The starting design was an antibody Fv modelled against an SseB family protein from Nocardioides, or possibly one domain of it. Its heavy CDR-H3 loop lay between a target strand and a stretch of helices and loop, with the light chain alongside.

Target: MIRDNAVLRSEIQLVHAGVADGESLVESLRRSELLVPSAADGAPLTTELDGVLWVLAFTSEQALAVYADARGAVTRSTYFLTLPGSLLQDVALPALGRPGGIAVDLGSAFPMLFPAAEPVVEAVA

Starting design: VH: EVQLVESGGGLVQPGGSLRLSCAASGFTFNIYSMHWVRQAPGKGLEWVASIATGSGSTYYADSVKGRFTISADTSKNTAYLQMNSLRAEDTAVYYCARVLIGYLYYFDYWGQGTLVTVSS VL: DIQMTQSPSSLSASVGDRVTITCRASQSISSYLAWYQQKPGKAPKLLIYSASRLQSGVPSRFSGSRSGTDFTLTISSLQPEDFATYYCQQYRSLPYTFGQGTKVEIK

Folding the sequences together gives this model.
């Protein structure tokens, strides 16, 4: 089944080319149906990089396979759920209880990291 | 502890060449893009070049296109700036800085810089 | 190219003063603006990103705001370690460009 992530992938490539539109990118992430490698109980798999837990998400089975191959897991089926990015941002990240983010297509040529928002410092008028 | 250590600066005559290095440690190098930003003595900051360490894509300021080449060696966690056909206006402290491969392109960590002086 | 016009170019202030520095973009940059602090002989240090978000480890006396293409860095109560030069930077599009800087000096 072909996933409808083409808009997200195109926007990620534009960001890599130095054309920033982070608001559109985050909105596209939230609407995208991402492949999320998961444990048997449905918990999203994470990887820790530099003290941050990154929830793994992929725009295609091909992108997931690239990541799994780099980890030496290519000979087994990878269990995954198809989840909207909004669920990851609004439910999965808060549930980590520590600094987190979403890593999209990690290990590919065009990865994109979406850190959880830091607490907003109020603007002084 | 994040570290970025620039080296390779020095005195060079106009038309000469230098190669700068930026040795990185204390972080996952391949989830960052690496950048060079320079500051002429008593002047402000000017972005010079960047490289996405994963894809190898490179970008240059117009003032250095065709003369400078940015590269990276991920096995050594090091970025480089090859500077050819140097001019007096290239005199500056050259900083390397990193940007997380994300949608926010600010420089969250800077090295201490290396001075390049182009003078007869 | 997007021009960043920063004002004032310098100011003198005392410890405890409220300090405000402004930066204007020549076109819309949304909230893709960062503020940096640079002390003499040192590299710049990130203070604020996304116009108003405080970088980890930066004291809460620093804040940023946006009104259209006008951006403001505020130091609510100036401390001795805050005497430095401050730069804004747009990161909406290449080439990334900086304001000319604002030097904050002891009165």
């Amino acid at each position: 089944m072909i996933r409808d992530n083409a808009v997200l992938r195109s926007e990620i490539q534009l960001v890599h080319a130095g054309v920033a539109d982070g608001e559109s990118l985050v909105e596209s992430l939230r609407r995208s149906e991402l492949l999320v490698p998961s444990a048997a109980d449905g918990a999203p798999l994470t990887t820790e990089l530099d003290g941050v837990l990154w929830v793994l998400a992929f725009t295609s089975e091909q992108a997931l396979a690239v990541y799994a191959d780099a980890r030496g897991a290519v000979t087994r089926s990878t269990y995954f759920l198809t989840l909207p990015g909004s669920l990851l941002q609004d439910v999965a990240l808060p549930a980590l209880g520590r600094p987190g983010g979403i890593a999209v297509d990690l290990g590919s040529a065009f990865p994109m990291l979406f850190p959880a928002a830091e607490p907003v410092v109020e603007a002084v008028a | 502890e994040v570290q970025l250590v620039e080296s390779g600066g020095g005195l060079v005559q106009p038309g000469g060449s230098l190669r700068l290095s930026c040795a990185a440690s204390g972080f996952t190098f391949n989830i960052y893009s690496m950048h060079w930003v320079r500051q002429a003595p008593g002047k402000g900051l000017e972005w010079v070049a960047s490289i996405a360490t994963g894809s190898g894509s490179t970008y240059y300021a117009d003032s250095v296109k065709g003369r400078f080449t940015i590269s990276a060696d991920t096995s050594k966690n090091t970025a480089y700036l090859q500077m050819n056909s140097l001019r007096a206006e290239d005199t500056a402290v050259y900083y390397c800085a990193r940007v997380l491969i994300g949608y926010l392109y600010y420089f969250d960590y800077w090295g201490q810089g290396t001075l390049v002086t182009v003078s007869s | 190219d997007i021009q960043m016009t920063q004002s004032p170019s310098s100011l003198s202030a005392s410890v405890g003063d409220r300090v405000t520095i402004t930066c204007r973009a020549s076109q819309s940059i949304s909230s893709y603006l960062a503020w940096y602090q640079q002390k003499p002989g040192k590299a710049p240090k990130l203070l604020i990103y996304s116009a108003s978000r405080l970088q980890s480890g930066v004291p809460s006396r620093f804040s940023g705001s946006r009104s259209g293409t006008d951006f403001t860095l505020t130091i609510s109560s100036l401390q001795p370690e805050d005497f430095a030069t401050y730069y804004c930077q747009q990161y909406r599009s290449l080439p990334y460009t900086f304001g000319q800087g604002t030097k904050v000096e002891i009165k």

Binder residues are marked heavy or light and numbered sequentially along each chain; unmarked residues are the target's. Heavy I101 paired backbone to backbone with strand residue L113, which heavy I31 and L100 also touched. Heavy Y103 and Y105 met the helices. Heavy T28 hydrogen-bonded to D50, light R92 to the backbone of A20, and light S30 to E23. All structures and binding changes described here were computed, not measured.

The first step was light Y91→D, at a CDR-L3 tyrosine that only grazed A20. Predicted affinity decreased sharply, and the complex could no longer be modelled with confidence. So slight a contact does not explain the loss; the ring may have supported neighboring loops in a way a small, charged group could not.

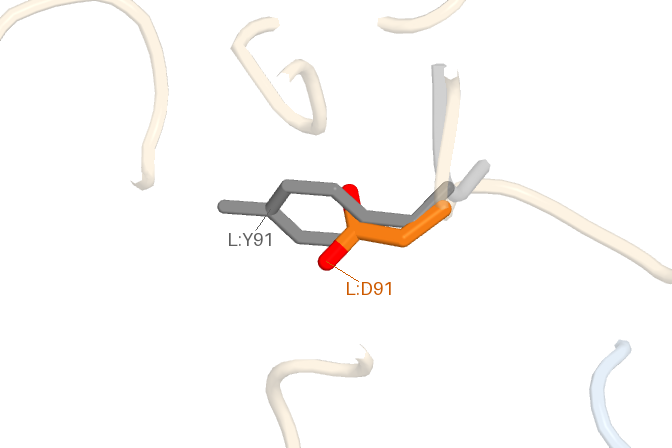
Light Y91→D, with no target residue near enough to draw; close-ups show old side chains in gray, new ones in orange and target residues in blue. Each close-up shows one of several predicted models, with close polar atoms joined by dashes; the description keeps to bonds found in a majority of the models.

Heavy Y105→G removed a ring that rested against V15 and A20 and hydrogen-bonded to the V15 backbone. The replacement was predicted to weaken binding, and the starting design was retained. No reliable pose emerged. Glycine presumably left V15 uncovered and made the loop more flexible.

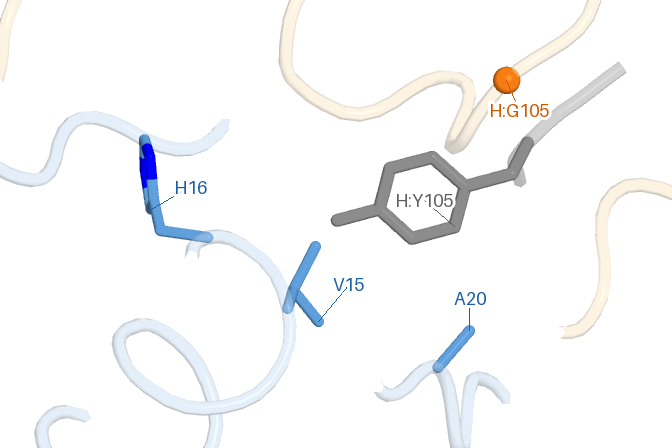
Heavy Y105→G with target V15, H16 and A20.

The next step combined heavy S55→I, light S52→N and light L94→Y. The serines had brushed A109 and V121, respectively, and the leucine lay against G18. Predicted affinity was essentially unchanged, and none was kept. Heavy I55 reached A109, light N52 skimmed V120 through E122, and light Y94 covered A17 and G18, forming a backbone hydrogen bond with the latter. Added contact did not amount to a net gain.

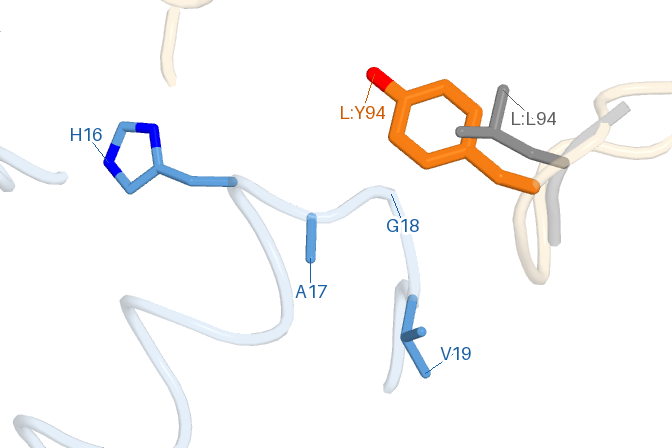
Light L94→Y with target H16, A17, G18 and V19.

Heavy Y103→P altered the CDR-H3 residue nestled among G22, L25, V26 and F114. It was predicted to boost binding greatly and gave the best design so far. Proline touched the same residues, while heavy S55 gained F110, heavy Y59 gained G18, and light Y32 loosened its hold on D21 and G22. The compact ring probably suited this nonpolar patch, and its restricted backbone may have held the loop in a binding shape.

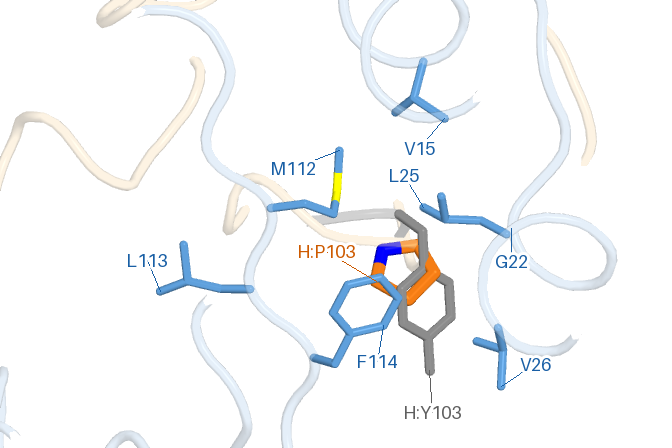
Heavy Y103→P with target G22, L25, V26 and F114 among its neighbors.

On that background came heavy S57→L, at a serine just within reach of H16, and heavy Y105→H, at the tyrosine against V15. The pair was computed to be favorable, and both were carried forward. Heavy L57 met F110 and heavy H105 preserved the V15 contact, although heavy Y59 lost its hydrogen bonds to H16 and G18. Burying leucine against phenylalanine could have helped, but neither replacement was tested alone.

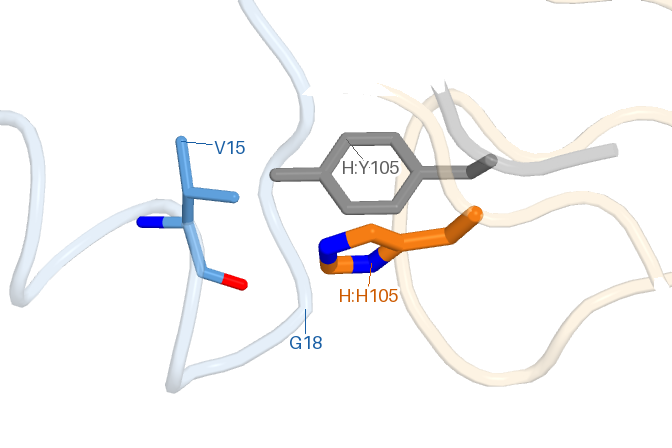
Heavy Y105→H with target V15 and G18.

Heavy T28→H, heavy G102→Y and light Y49→N followed together. The threonine had hydrogen-bonded to D50, the glycine lay loosely by V15, M112 and L113, and the framework tyrosine had no consistent target partner. Against the best design so far, predicted affinity decreased steeply. Heavy H28 kept the D50 bonds and added L49, and heavy Y102 reached P115, while heavy L100 lost P115 and light Y32 lost its bond to E23. The bulky ring may have displaced its neighbor, but the cause was not isolated.

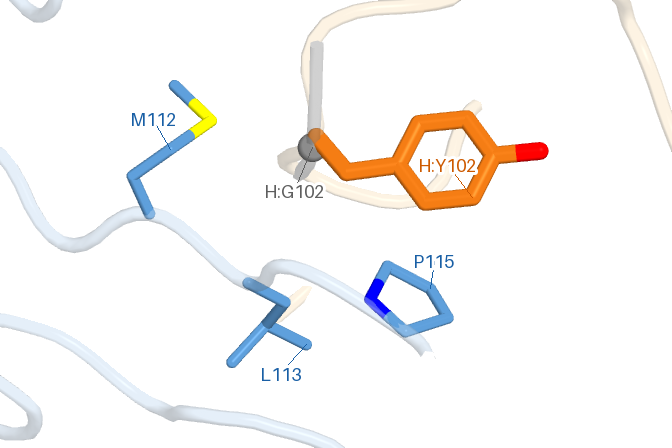
Heavy G102→Y with target M112, L113 and P115.

Heavy L100→N changed a leucine seated on L113 and P115, and was paired with light Y96→F, at a residue marginally touching G18. The step was computed to be highly unfavorable. Light F96 still grazed G18, but heavy N100 made no lasting contact, heavy I101 lost its backbone bond to L113, and heavy P103 left F114. A polar amide on this hydrophobic strand was the likelier culprit.

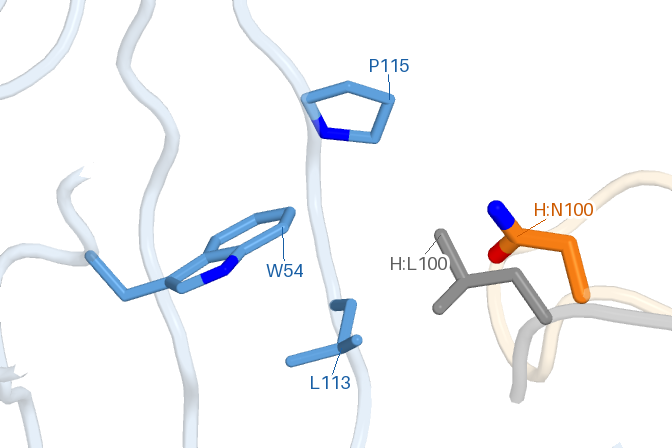
Heavy L100→N with target W54, L113 and P115.

Light Y49→F took the hydroxyl off the framework tyrosine that lacked a regular partner. Predicted binding held level, and the tyrosine stayed. The phenylalanine leaned on E118, but a nonpolar ring probably had little to gain beside a charged side chain.

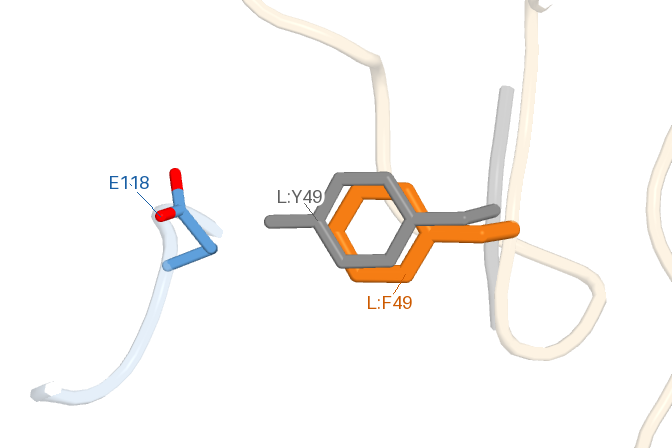
Light Y49→F with target E118.

Heavy I31→D replaced a CDR-H1 isoleucine that had bridged L49 and L113. This was predicted to diminish binding severely, and the binder's placement became uncertain. A carboxylate would be costly to bury between leucines, and nearby D50 may have repelled it.

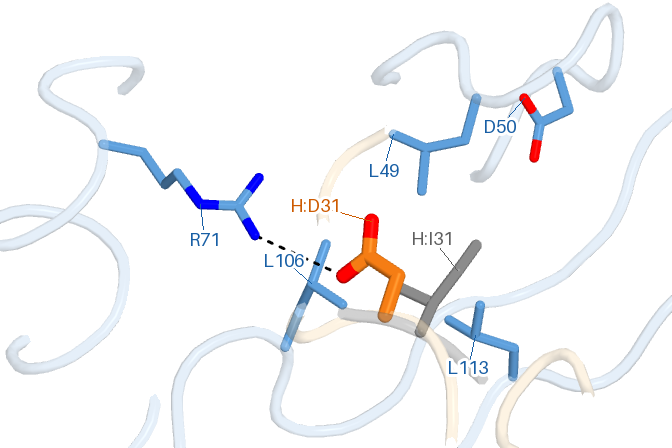
Heavy I31→D with target L49, D50, L113 and their neighbors.

Light Y91→W returned to the tyrosine at the edge of A20. Predicted affinity stayed about the same, and the replacement was not adopted. Tryptophan made fuller contact with A20, and heavy Y59 regained its bond to H16. Set beside the aspartate result, this suggested that an aromatic ring suited the position, with no reward for enlarging it.

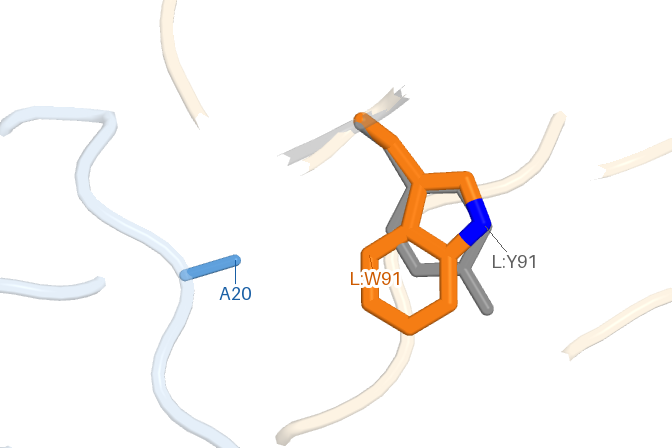
Light Y91→W with target A20.

Heavy G102→K put a long, positive side chain on the glycine near V15, M112 and L113. It was computed to be neutral and was set aside. Lysine touched P115 and formed a salt bridge with E118, but, as in the step with tyrosine here, heavy L100 lost P115 and light Y32 its bond to E23. The gains and losses may have cancelled.

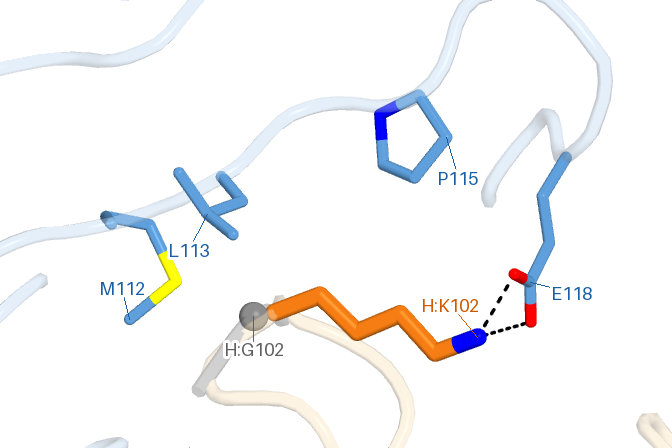
Heavy G102→K with target M112, L113, P115 and E118.

Heavy Y32→F, heavy Y59→W and light Y91→W then changed aromatic residues that had, in turn, skimmed D50, rested on A17 and grazed A20. Together they were predicted to weaken binding. Heavy W59 spread over H16 and A17 and hydrogen-bonded to the A17 backbone; the other two remained peripheral. Light W91 had been neutral alone, which pointed toward the heavy replacements, though the contacts did not explain the decline.

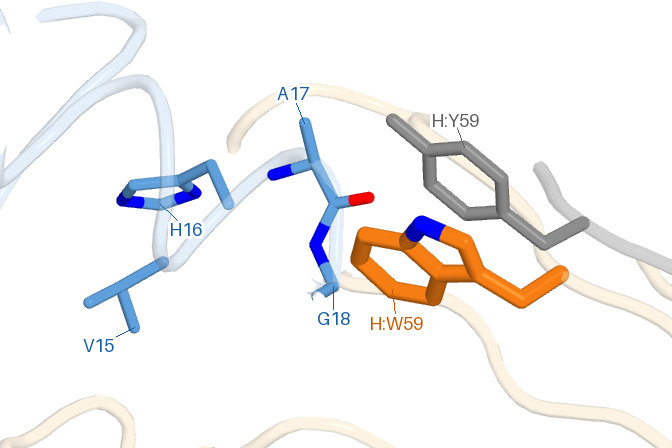
Heavy Y59→W with target V15, H16, A17 and G18.

Heavy S55→Q lengthened the CDR-H2 serine at the fringe of A109. There was no appreciable change in predicted affinity, so serine remained. Glutamine lay along A109 and P111, but heavy L57 lost F110, perhaps trading one contact with this target loop for another.

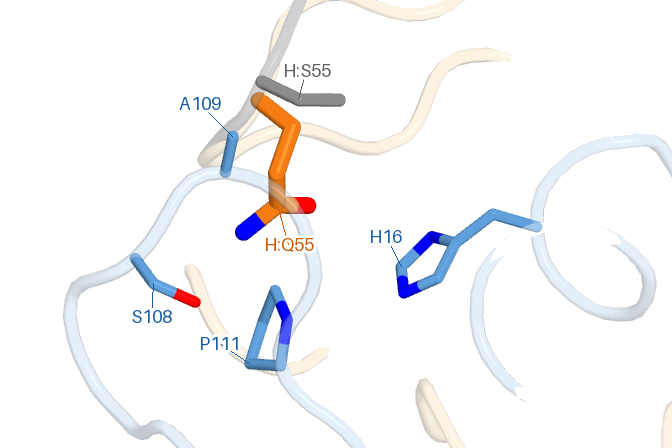
Heavy S55→Q with target H16, S108, A109 and P111.

Heavy S55→D and heavy G102→Q revisited the serine by A109 and the glycine by the strand. The combination was predicted to diminish binding drastically and yielded no dependable model of the complex. Since glutamine at heavy 55 and lysine at heavy 102 had each been tolerated, size alone seemed an unlikely cause. Negative charge near the nonpolar A109 and P111 was one possibility, but the replacements were not separated.

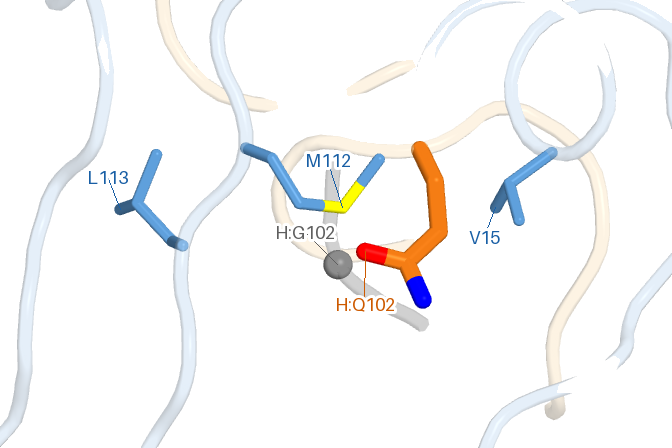
Heavy G102→Q, laid onto the earlier design's pose, with target V15, M112 and L113.

Heavy I101→M, heavy H105→Q and light Y32→E were made together. The isoleucine had touched P111 and paired with the L113 backbone, and the histidine lay on V15. The tyrosine had covered D21 and G22 and hydrogen-bonded to the backbones of G22 and E23. This step was predicted to strengthen binding, and all three were kept. Heavy M101 reached H16 and M112 while preserving the backbone pairing, and heavy Q105 stayed on V15. Light E32 retained the G22 bond but sat near the like-charged D21, which formed a salt bridge with light R92. Flexible methionine may have fitted better between helix and strand, though no single replacement could be credited.

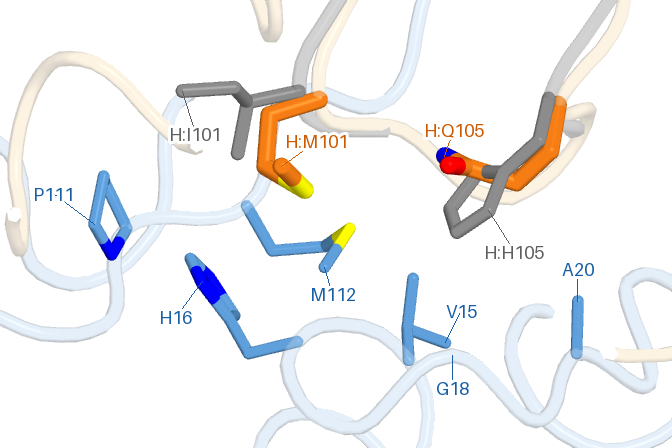
Heavy I101→M and H105→Q with target V15, H16, G18, A20, P111 and M112.

That design was the best overall, with a confidently modelled interface and far higher predicted affinity than the start. It carried heavy S57→L, I101→M, Y103→P and Y105→Q, and light Y32→E.

Final design: VH: EVQLVESGGGLVQPGGSLRLSCAASGFTFNIYSMHWVRQAPGKGLEWVASIATGSGLTYYADSVKGRFTISADTSKNTAYLQMNSLRAEDTAVYYCARVLMGPLQYFDYWGQGTLVTVSS VL: DIQMTQSPSSLSASVGDRVTITCRASQSISSELAWYQQKPGKAPKLLIYSASRLQSGVPSRFSGSRSGTDFTLTISSLQPEDFATYYCQQYRSLPYTFGQGTKVEIK

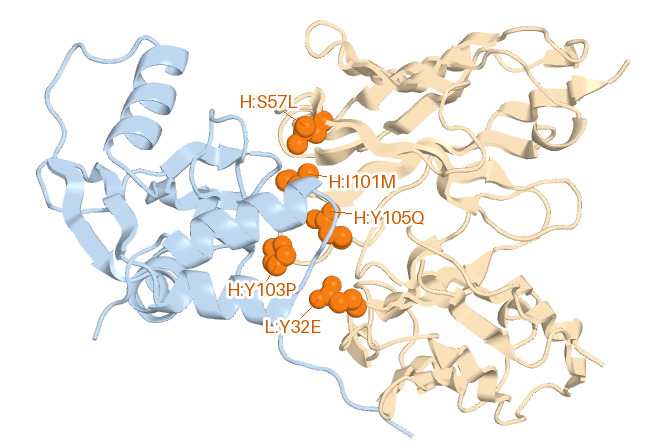
The final complex, with the target in pale blue, the binder in pale orange and the changed side chains as orange spheres.

For this target, the predictions favored hydrophobic side chains at heavy 31 and 100 against L113, a backbone bond from heavy 101 to that same residue, and, most clearly, proline at heavy 103 against G22, V26 and F114. Heavy 105 needed a side chain able to cover V15, and light 91 an aromatic ring. Leucine at heavy 57 and methionine at heavy 101, both finally near H16, belonged to favorable combinations. Hydrogen bonds from heavy T28 to D50 and light R92 to A20 were present in both the starting and final designs.

The predictions argued against aspartate at heavy 31 or light 91, glycine at heavy 105 and, less certainly, a polar residue at heavy 100. Larger side chains at heavy 55 and 102 brought no computed benefit, even when they added contacts or a salt bridge.